Shaping a minibinder for a sand fly BCCIP homolog

The target is the Protein BCCIP homolog from Phlebotominae, possibly a single domain of it: MFGNKVSKTGEQQDEESDASMDGIYTGNEKLQVDFEGRNPIDSDFDGIKQMLNQLFLNAKINTNELTDMIIGQNYVGSVIWQSDDVDDEDESDVDDSSFIFGVTTVLNLSKWQEKECIKQIRNHLVEKAQTAAGRLKEIFDDTDHHVGFLVNERFINIPPMISIPLLDSLQKEINRAVGKNMPFTFEYFLMVIKYYKTDSKKAKKGEEVNYSNPEEEIIAKDAILSFEYSVAEADSGLTGNWLEDDVALTPYRKVIVFEAKKLPDIVGRIKEFVE

The starting binder has 94 residues: GSFGFSLSYEMSKEKYEEVKEELKGMDEDEFKDLFDEYLEKLKEAFDEDGDEEEIQELYLILLFILKSFQKRFPDGYDIFEIMSQYLAKVMNSR

Here is the predicted structure of the unmutated complex.
Amino acid sequence: MFGNKVSKTGEQQDEESDASMDGIYTGNEKLQVDFEGRNPIDSDFDGIKQMLNQLFLNAKINTNELTDMIIGQNYVGSVIWQSDDVDDEDESDVDDSSFIFGVTTVLNLSKWQEKECIKQIRNHLVEKAQTAAGRLKEIFDDTDHHVGFLVNERFINIPPMISIPLLDSLQKEINRAVGKNMPFTFEYFLMVIKYYKTDSKKAKKGEEVNYSNPEEEIIAKDAILSFEYSVAEADSGLTGNWLEDDVALTPYRKVIVFEAKKLPDIVGRIKEFVE
Amino acid sequence: GSFGFSLSYEMSKEKYEEVKEELKGMDEDEFKDLFDEYLEKLKEAFDEDGDEEEIQELYLILLFILKSFQKRFPDGYDIFEIMSQYLAKVMNSR
């Protein structure tokens, strides 16, 4: 998309402001803009909660508790942040919330099934599952094989190539947590995927399907169970005459379950896709 | 801590500071108008085979406007989503 590459480290050794000691701005200076992953911290609360509220649109989910769980297991999971943003220093003199561009993490839906937010998620997904509800309930009720709720949300304008190091980091963190006997041994991952359909009357070749995060279309190919539901009842004010050739977008959610052991191979296919 | 990965870009500091100053005091409609102005520039750059550096800078300006909008108008999520979707549409039109 942009032709830019994901760096393994923020290595570059740029000469800092070599122009003038008298503070005159020359107009030829470059600003470095870096998007990086880091473990969640307390100041990420509002950003994470907002992304979860959008993911669980129209659902009764205690996203305060869910966000607290994500931050509380800060040894697993990442937020995407802009590490070089000097504007946060200038504009946030009274606001201690950090701005994040995404969250990629996992929660154990099996271990924590007595938590209010986890009960709500489990009940909501079974309610939406229609013909898949019986099979989903069997998976949820299997106490010997845990389900990891894999959250992978970001600003849709952040390139999908960042998902590769985010998912690689997540897998390494999960493996480390398992080695420390923490409850991160999963048989399955479950994802809720943001997914849009175009109005079939306006599309050239029928209904077009658009994933908010394109790598999730690749992940969905390994689903052993999937279902979808519309969230359009909430408020579908995503259409308008703002730009020429506006096309109505109907928001959906796709829920998938896939075998956790497939994640490394899936990341390999994501790498091929973004090349 | 940082996980030792990043997605790195560069842009003109002068242009960044110009847009930052311009955004001060804007209401939602003024934000949308500025976003539309830069979105049209990006569309023209794609249509006229603009160089990669120009396209990257316009993209970063648009992303900065989106971030600034979300911080200032958190209740305006519908407008934010529309702007985000239109930027994505332009970026994917290639």
């Amino acid at each position: 998309m942009f032709g830019n590459k994901v760096s393994k480290t923020g290595e570059q050794q740029d000469e800092e402001s070599d122009a003038s000691m008298d503070g005159i701005y020359t107009g030829n200076e470059k600003l470095q803009v870096d998007f990086e992953g880091r473990n969640p911290i307390d100041s990420d609360f509002d950003g994470i909660k907002q992304m979860l509220n959008q993911l669980f649109l129209n659902a009764k989910i205690n996203t305060n508790e869910l966000t607290d769980m994500i931050i509380g297991q800060n040894y697993v999971g990442s937020v995407i942040w802009q590490s070089d943003d000097v504007d946060d220093e200038d504009e946030s003199d009274v606001d201690d919330s950090s701005f994040i561009f995404g969250v990629t993490t996992v929660l154990n839906l099996s271990k924590w099934q007595e938590k209010e937010c986890i009960k709500q998620i489990r009940n909501h997904l079974v309610e939406k599952a229609q013909t898949a509800a019986g099979r989903l309930k069997e998976i949820f009720d299997d106490t010997d094989h845990h389900v990891g709720f894999l959250v992978n949300e970001r600003f849709i304008n952040i390139p999908p190539m960042i998902s590769i190091p985010l998912l690689d980091s997540l897998q390494k963190e999960i493996n480390r947590a398992v080695g420390k006997n923490m409850p991160f041994t999963f048989e399955y991952f479950l994802m809720v995927i943001k997914y849009y359909k175009t109005d079939s009357k306006k599309a050239k070749k029928g209904e077009e399907v658009n994933y908010s995060n394109p790598e999730e279309e690749i992940i969905a190919k390994d689903a052993i169970l999937s279902f979808e539901y519309s969230v359009a009842e909430a408020d579908s004010g995503l259409t308008g005459n703002w730009l020429e050739d506006d096309v109505a977008l109907t928001p959906y959610r796709k829920v998938i379950v896939f075998e956790a052991k497939k994640l490394p191979d899936i990341v390999g296919r994501i790498k091929e896709f973004v090349e | 801590g940082s996980f030792g990965f990043s997605l790195s870009y560069e842009m003109s500091k002068e242009k960044y500071e110009e847009v930052k100053e311009e955004l001060k005091g804007m209401d939602e409609d003024e934000f949308k108008d500025l976003f539309d102005e830069y979105l049209e520039k990006l569309k023209e750059a794609f249509d006229e085979d603009g160089d990669e550096e120009e396209i990257q800078e316009l993209y970063l300006i648009l992303l900065f406007i989106l971030k600034s909008f979300q911080k200032r108008f958190p209740d305006g999520y519908d407008i934010f989503e529309i702007m985000s979707q239109y930027l994505a549409k332009v970026m994917n039109s290639r």

The binder's strand pairs with target residues L31 to F35, while its helices reach target Q54, F155 to N157 and the loop around W242. Structures and outcomes here are computed, with each mutation's effect inferred from a predicted complex. Each candidate mutates the incumbent, the best binder so far, and is compared with it.

1. For this binder, Y16K in helix 1 with Q85Y in helix 4 is predicted to hinder binding severely. Position 16 trades contact with target L31 for a salt bridge to target D85, and position 85 moves from target I156 to L249. The new charge pair apparently cannot offset the rest.

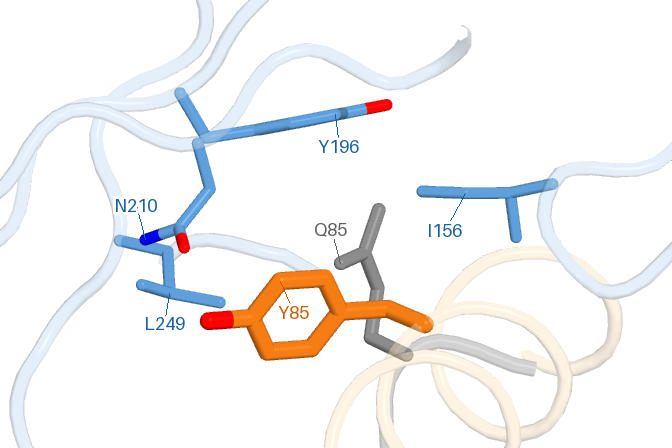
Q85Y near target I156, Y196 and L249, with the old side chain gray, the new one orange and the target blue. Here and below, any dashes link polar atoms that lie close in one sampled model; the text follows the consensus of the predictions, so the two can differ.

2. Honestly, the S6K and Y86A mutant looks like a wash in the model. Binder K6, just before the strand, forms a salt bridge with target D34, while alanine in helix 4 only grazes target L243, where tyrosine rested. A gain and a loss may cancel.

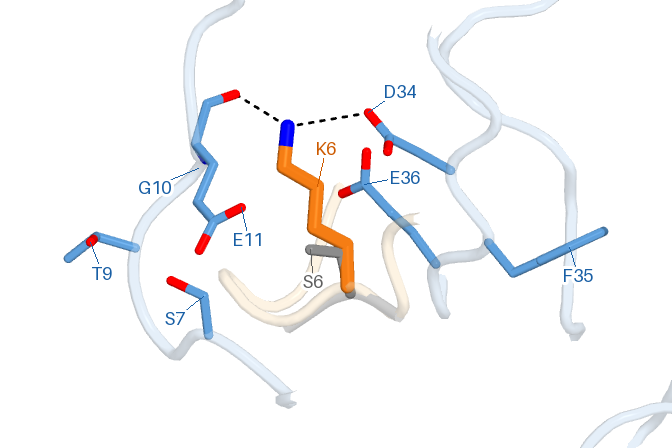
S6K beside target D34, F35 and E36.

3. What E40A with I82V does to predicted binding is reduce it. Position 40, in helix 2, has no lasting target contact either way. In helix 4, the smaller valine still meets target W242 and adds L238, so the contacts do not explain the decline.

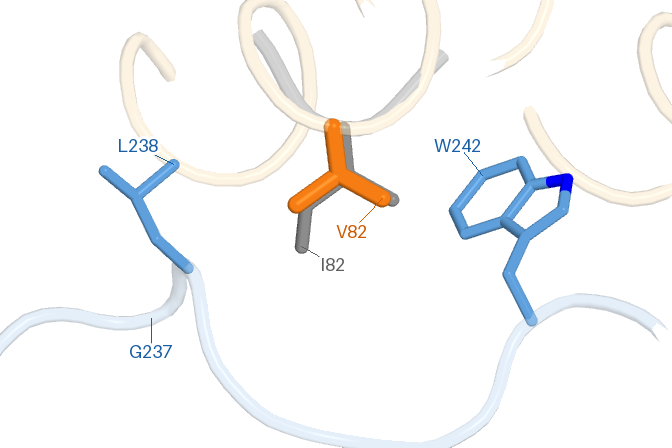
I82V beside target L238 and W242.

4. Mutant S6K with D78H; predicted binding is enhanced. Binder K6 again pairs with target D34 and lies against E36, an acidic patch suited to lysine. In helix 4, histidine finds no stable partner but removes a negative charge near target D235. Either mutation could contribute, and both enter the new incumbent.

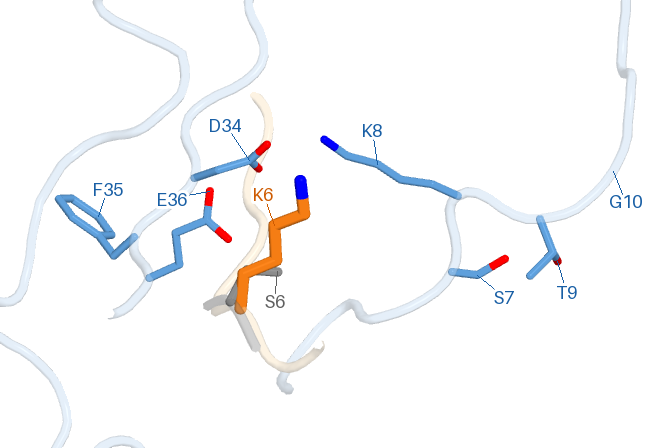
S6K with target D34 and E36 nearby.

5. After S8W and K32V, the predicted affinity is much lower. On the strand, tryptophan gives up serine's hydrogen bond to target D34 and leans on target K5, Q13 and Q32. In helix 2, valine loses lysine's contact with target W242. The binder also repositions, perhaps to accommodate the bulky ring.

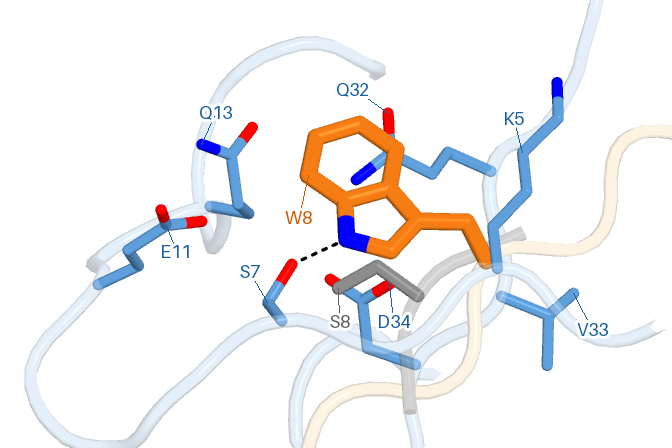
S8W among target K5, Q13, Q32 and D34.

6. Here's my read on F35S with R94V: probably a large loss in predicted affinity. Binder F35, in helix 2, only brushes target W242, and neither replacement nor the original terminal arginine holds a target contact. Losing phenylalanine might unsettle the binder's own fold, though the contacts cannot establish that.

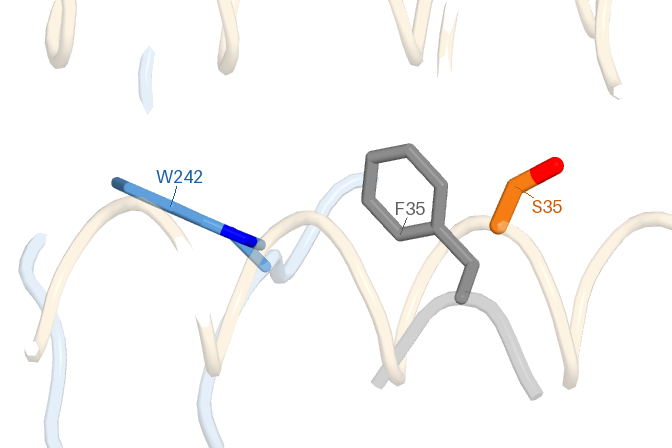
F35S near target W242.

7. For this binder, L7F with L87E hinders binding in the model. Phenylalanine on the strand still touches target F35 but loses leucine's backbone hydrogen bond to it. Glutamate in helix 4 leaves target N157 for polar bonds with K194, Y196 and S212. The binder settles differently, and disturbed strand pairing may outweigh these additions.

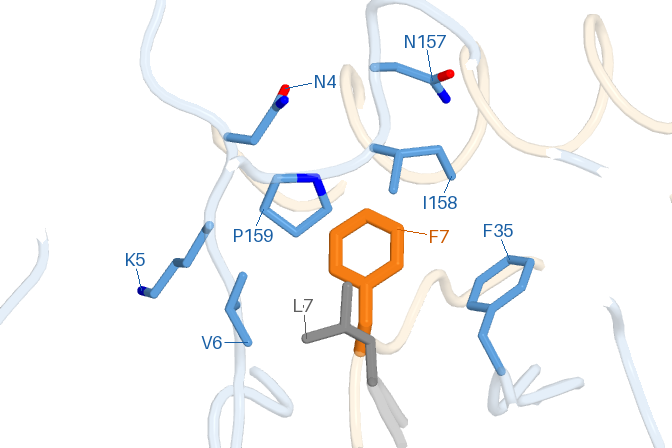
L7F near target F35, I158 and P159.

8. Honestly, the Y77Q and K89E mutant, altered in helix 4, looks like a big step backward in the prediction. Glutamine hydrogen-bonds to target Q50 but loses tyrosine's contact with Q54. Reversing the charge at 89 breaks a salt bridge to target D245. Either loss could underlie the accompanying change in binder placement.

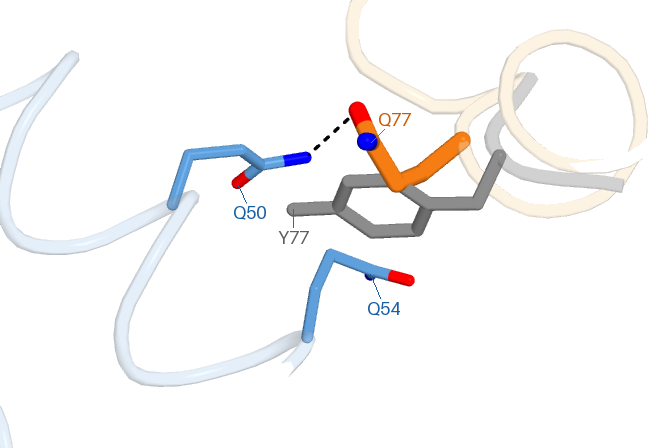
Y77Q beside target Q50 and Q54.

9. What S8A with A88G does to modelled binding is reduce it sharply. Alanine on the strand cannot make serine's hydrogen bond to target D34. Glycine largely releases target I156 and may loosen helix 4. Both replacements of binder S8 lose that bond and fare badly, suggesting it matters, although neither is tested alone.

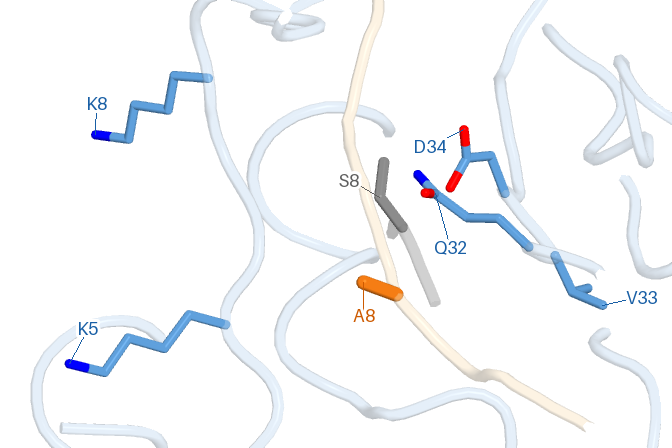
S8A near target V33 and D34.

10. Mutant Y9N with K32Y; predicted binding is greatly diminished. Asparagine keeps the strand's backbone bonds but loses the aromatic contact with target F35, and the salt bridge from binder K6 also disappears. Tyrosine at 32 still meets target W242. The missing ring is a plausible cause, though both replacements of binder K32 accompany large losses.

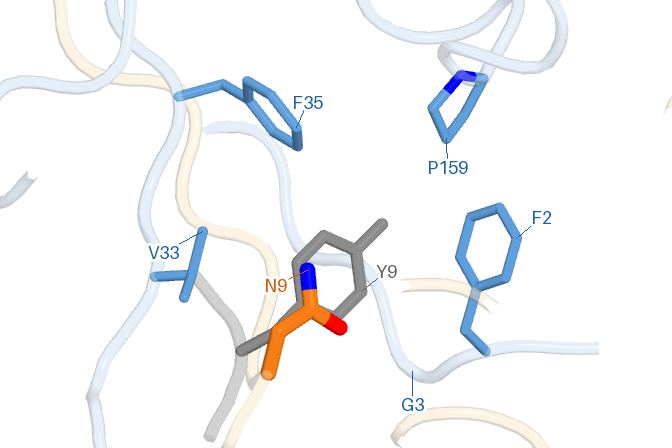
Y9N near target V33 and F35.

11. After G1S and D36K, the predicted affinity is higher. The previously unengaged amino terminus now hydrogen-bonds to target N39. In helix 2, lysine keeps aspartate's contact with target W242 and bonds to the backbone of N241. Binder F35 and E40 also engage that loop, whose nearby acidic residues may favor lysine. Both mutations carry forward into the new incumbent.

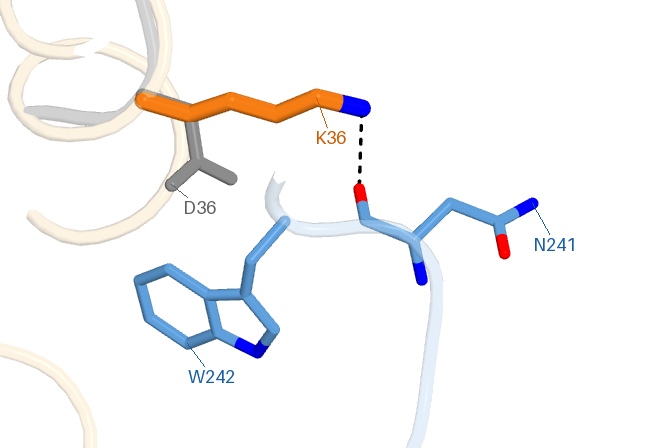
D36K beside target N241 and W242, with the old binder overlaid on the new pose.

12. Here's my read on F5S with S84E: probably no real difference in predicted affinity. In the opening loop, serine exchanges a hydrophobic patch, including target I80, I162 and L166, for a backbone bond to G37. Glutamate in helix 4 turns slight contact with target I156 into a backbone hydrogen bond and pairs with K194, possibly compensating.

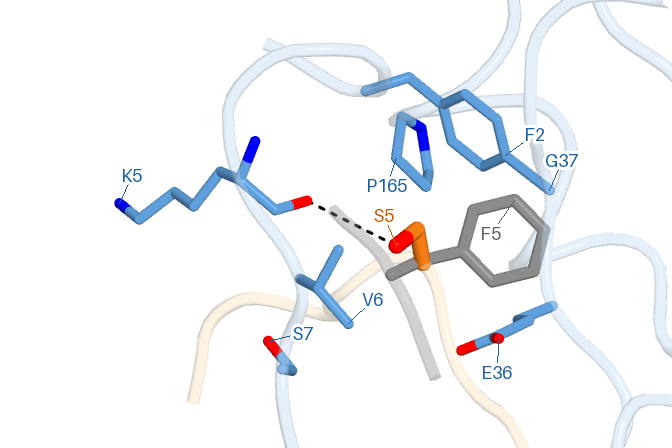
F5S near target E36, G37 and P165.

13. For this binder, M11V with Y77L is predicted to be binding-neutral. Valine keeps the strand's backbone bond to target L31. Leucine loses the hydrogen bond to target N53 but still fits against N53, Q54 and L57. Compared with the glutamine candidate, this hints that nonpolar bulk serves position 77.

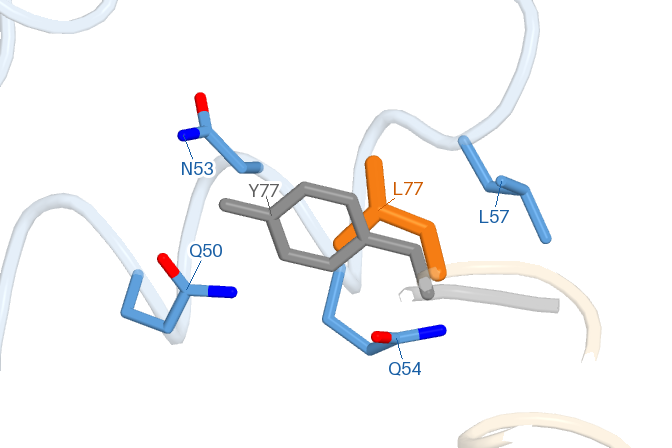
Y77L against target N53, Q54 and L57.

14. Honestly, the F5E and E10N mutant looks like a wash computationally. Glutamate at 5 largely abandons the patch around target I162, while strand position 10 remains only lightly engaged near target Q32. With a second polar replacement tolerated, binder F5 seems less important than its extensive packing suggests.

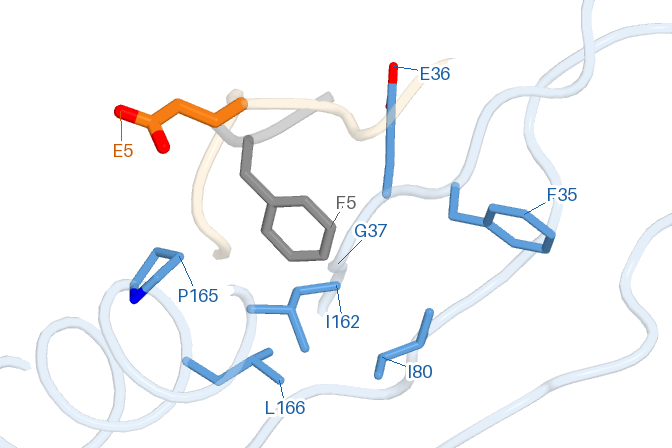
F5E near target E36, I162 and P165.

15. What Y16R with E40R does to predicted binding is essentially nothing. Arginine at 16 retains target L31 but loses V86. Arginine at 40 leaves target L243 and the like-charged E244 to bond with the backbone of N241 and W242. Removing that apparent repulsion brings no net benefit in this pairing.

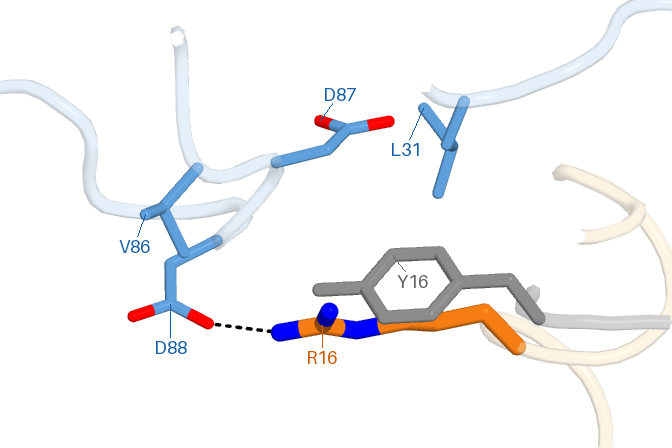
Y16R near target L31 and V86.

16. Mutant E40R with K89Y; modelled binding is preserved. Arginine again swaps target L243 and E244 for the backbone of W242. Tyrosine at 89 keeps lysine's neighbor, target Y196, and spreads over T198, L243, V247 and L249. A broader contact surface need not improve the prediction.

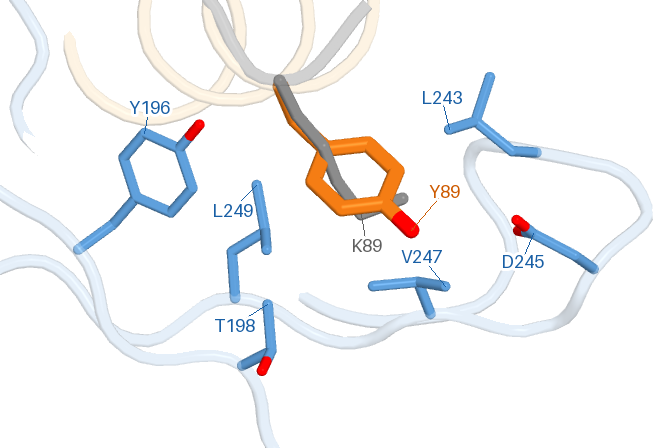
K89Y among target Y196, T198, L243, V247 and L249.

17. After M11A and K71H, the predicted affinity is about the same. Alanine preserves the backbone bond to target L31, which needs no long side chain. Position 71, in helix 3, only skims the region around target S98 with either residue, so little seems at stake.

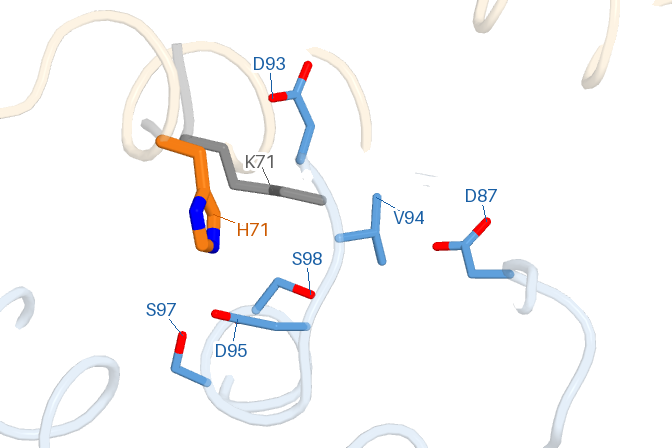
K71H near target D93, D95 and S98.

The best design is candidate 11, which carries G1S, S6K, D36K and D78H. It is predicted to bind far better than the start, with a confidently modelled interface: SSFGFKLSYEMSKEKYEEVKEELKGMDEDEFKDLFKEYLEKLKEAFDEDGDEEEIQELYLILLFILKSFQKRFPDGYHIFEIMSQYLAKVMNSR

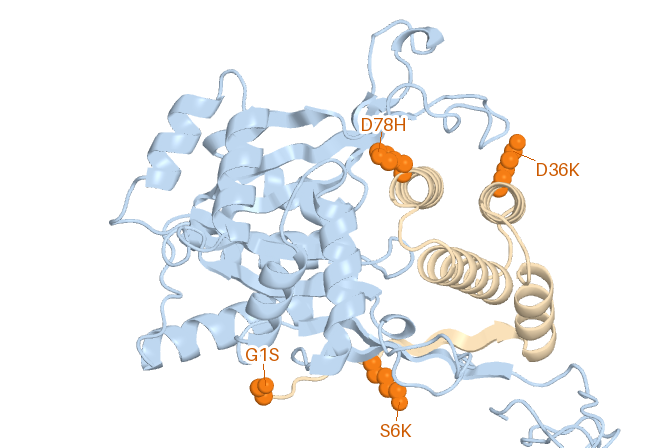
The final complex, with the target pale blue, the binder pale orange and side chains that differ from the start as orange spheres.

What does this target want? Because mutations come in pairs, individual preferences remain inferences. The predictions favor an intact strand along target L31 to F35, with binder L7 and aromatic Y9 against target F35, and binder S8 and K6 offering a hydroxyl and a positive charge to target D34. They favor binder S1 near target N39 and binder K36 at the W242 loop, with binder K32 and F35 retained.

In helix 4, the predictions favor tyrosine or leucine at 77 against target Q54, and keeping binder I82, Q85, L87 and A88 along the surface spanning target W242, Y196 and I156. Binder H78 reaches target L57, N58 and E233 in the final model. Binder positions 5, 11 and 71 appear permissive. The predictions argue against replacing binder S8, enlarging L7, stripping the rings from Y9 or F35, and introducing glycine at 88 or an acid at 87 or 89.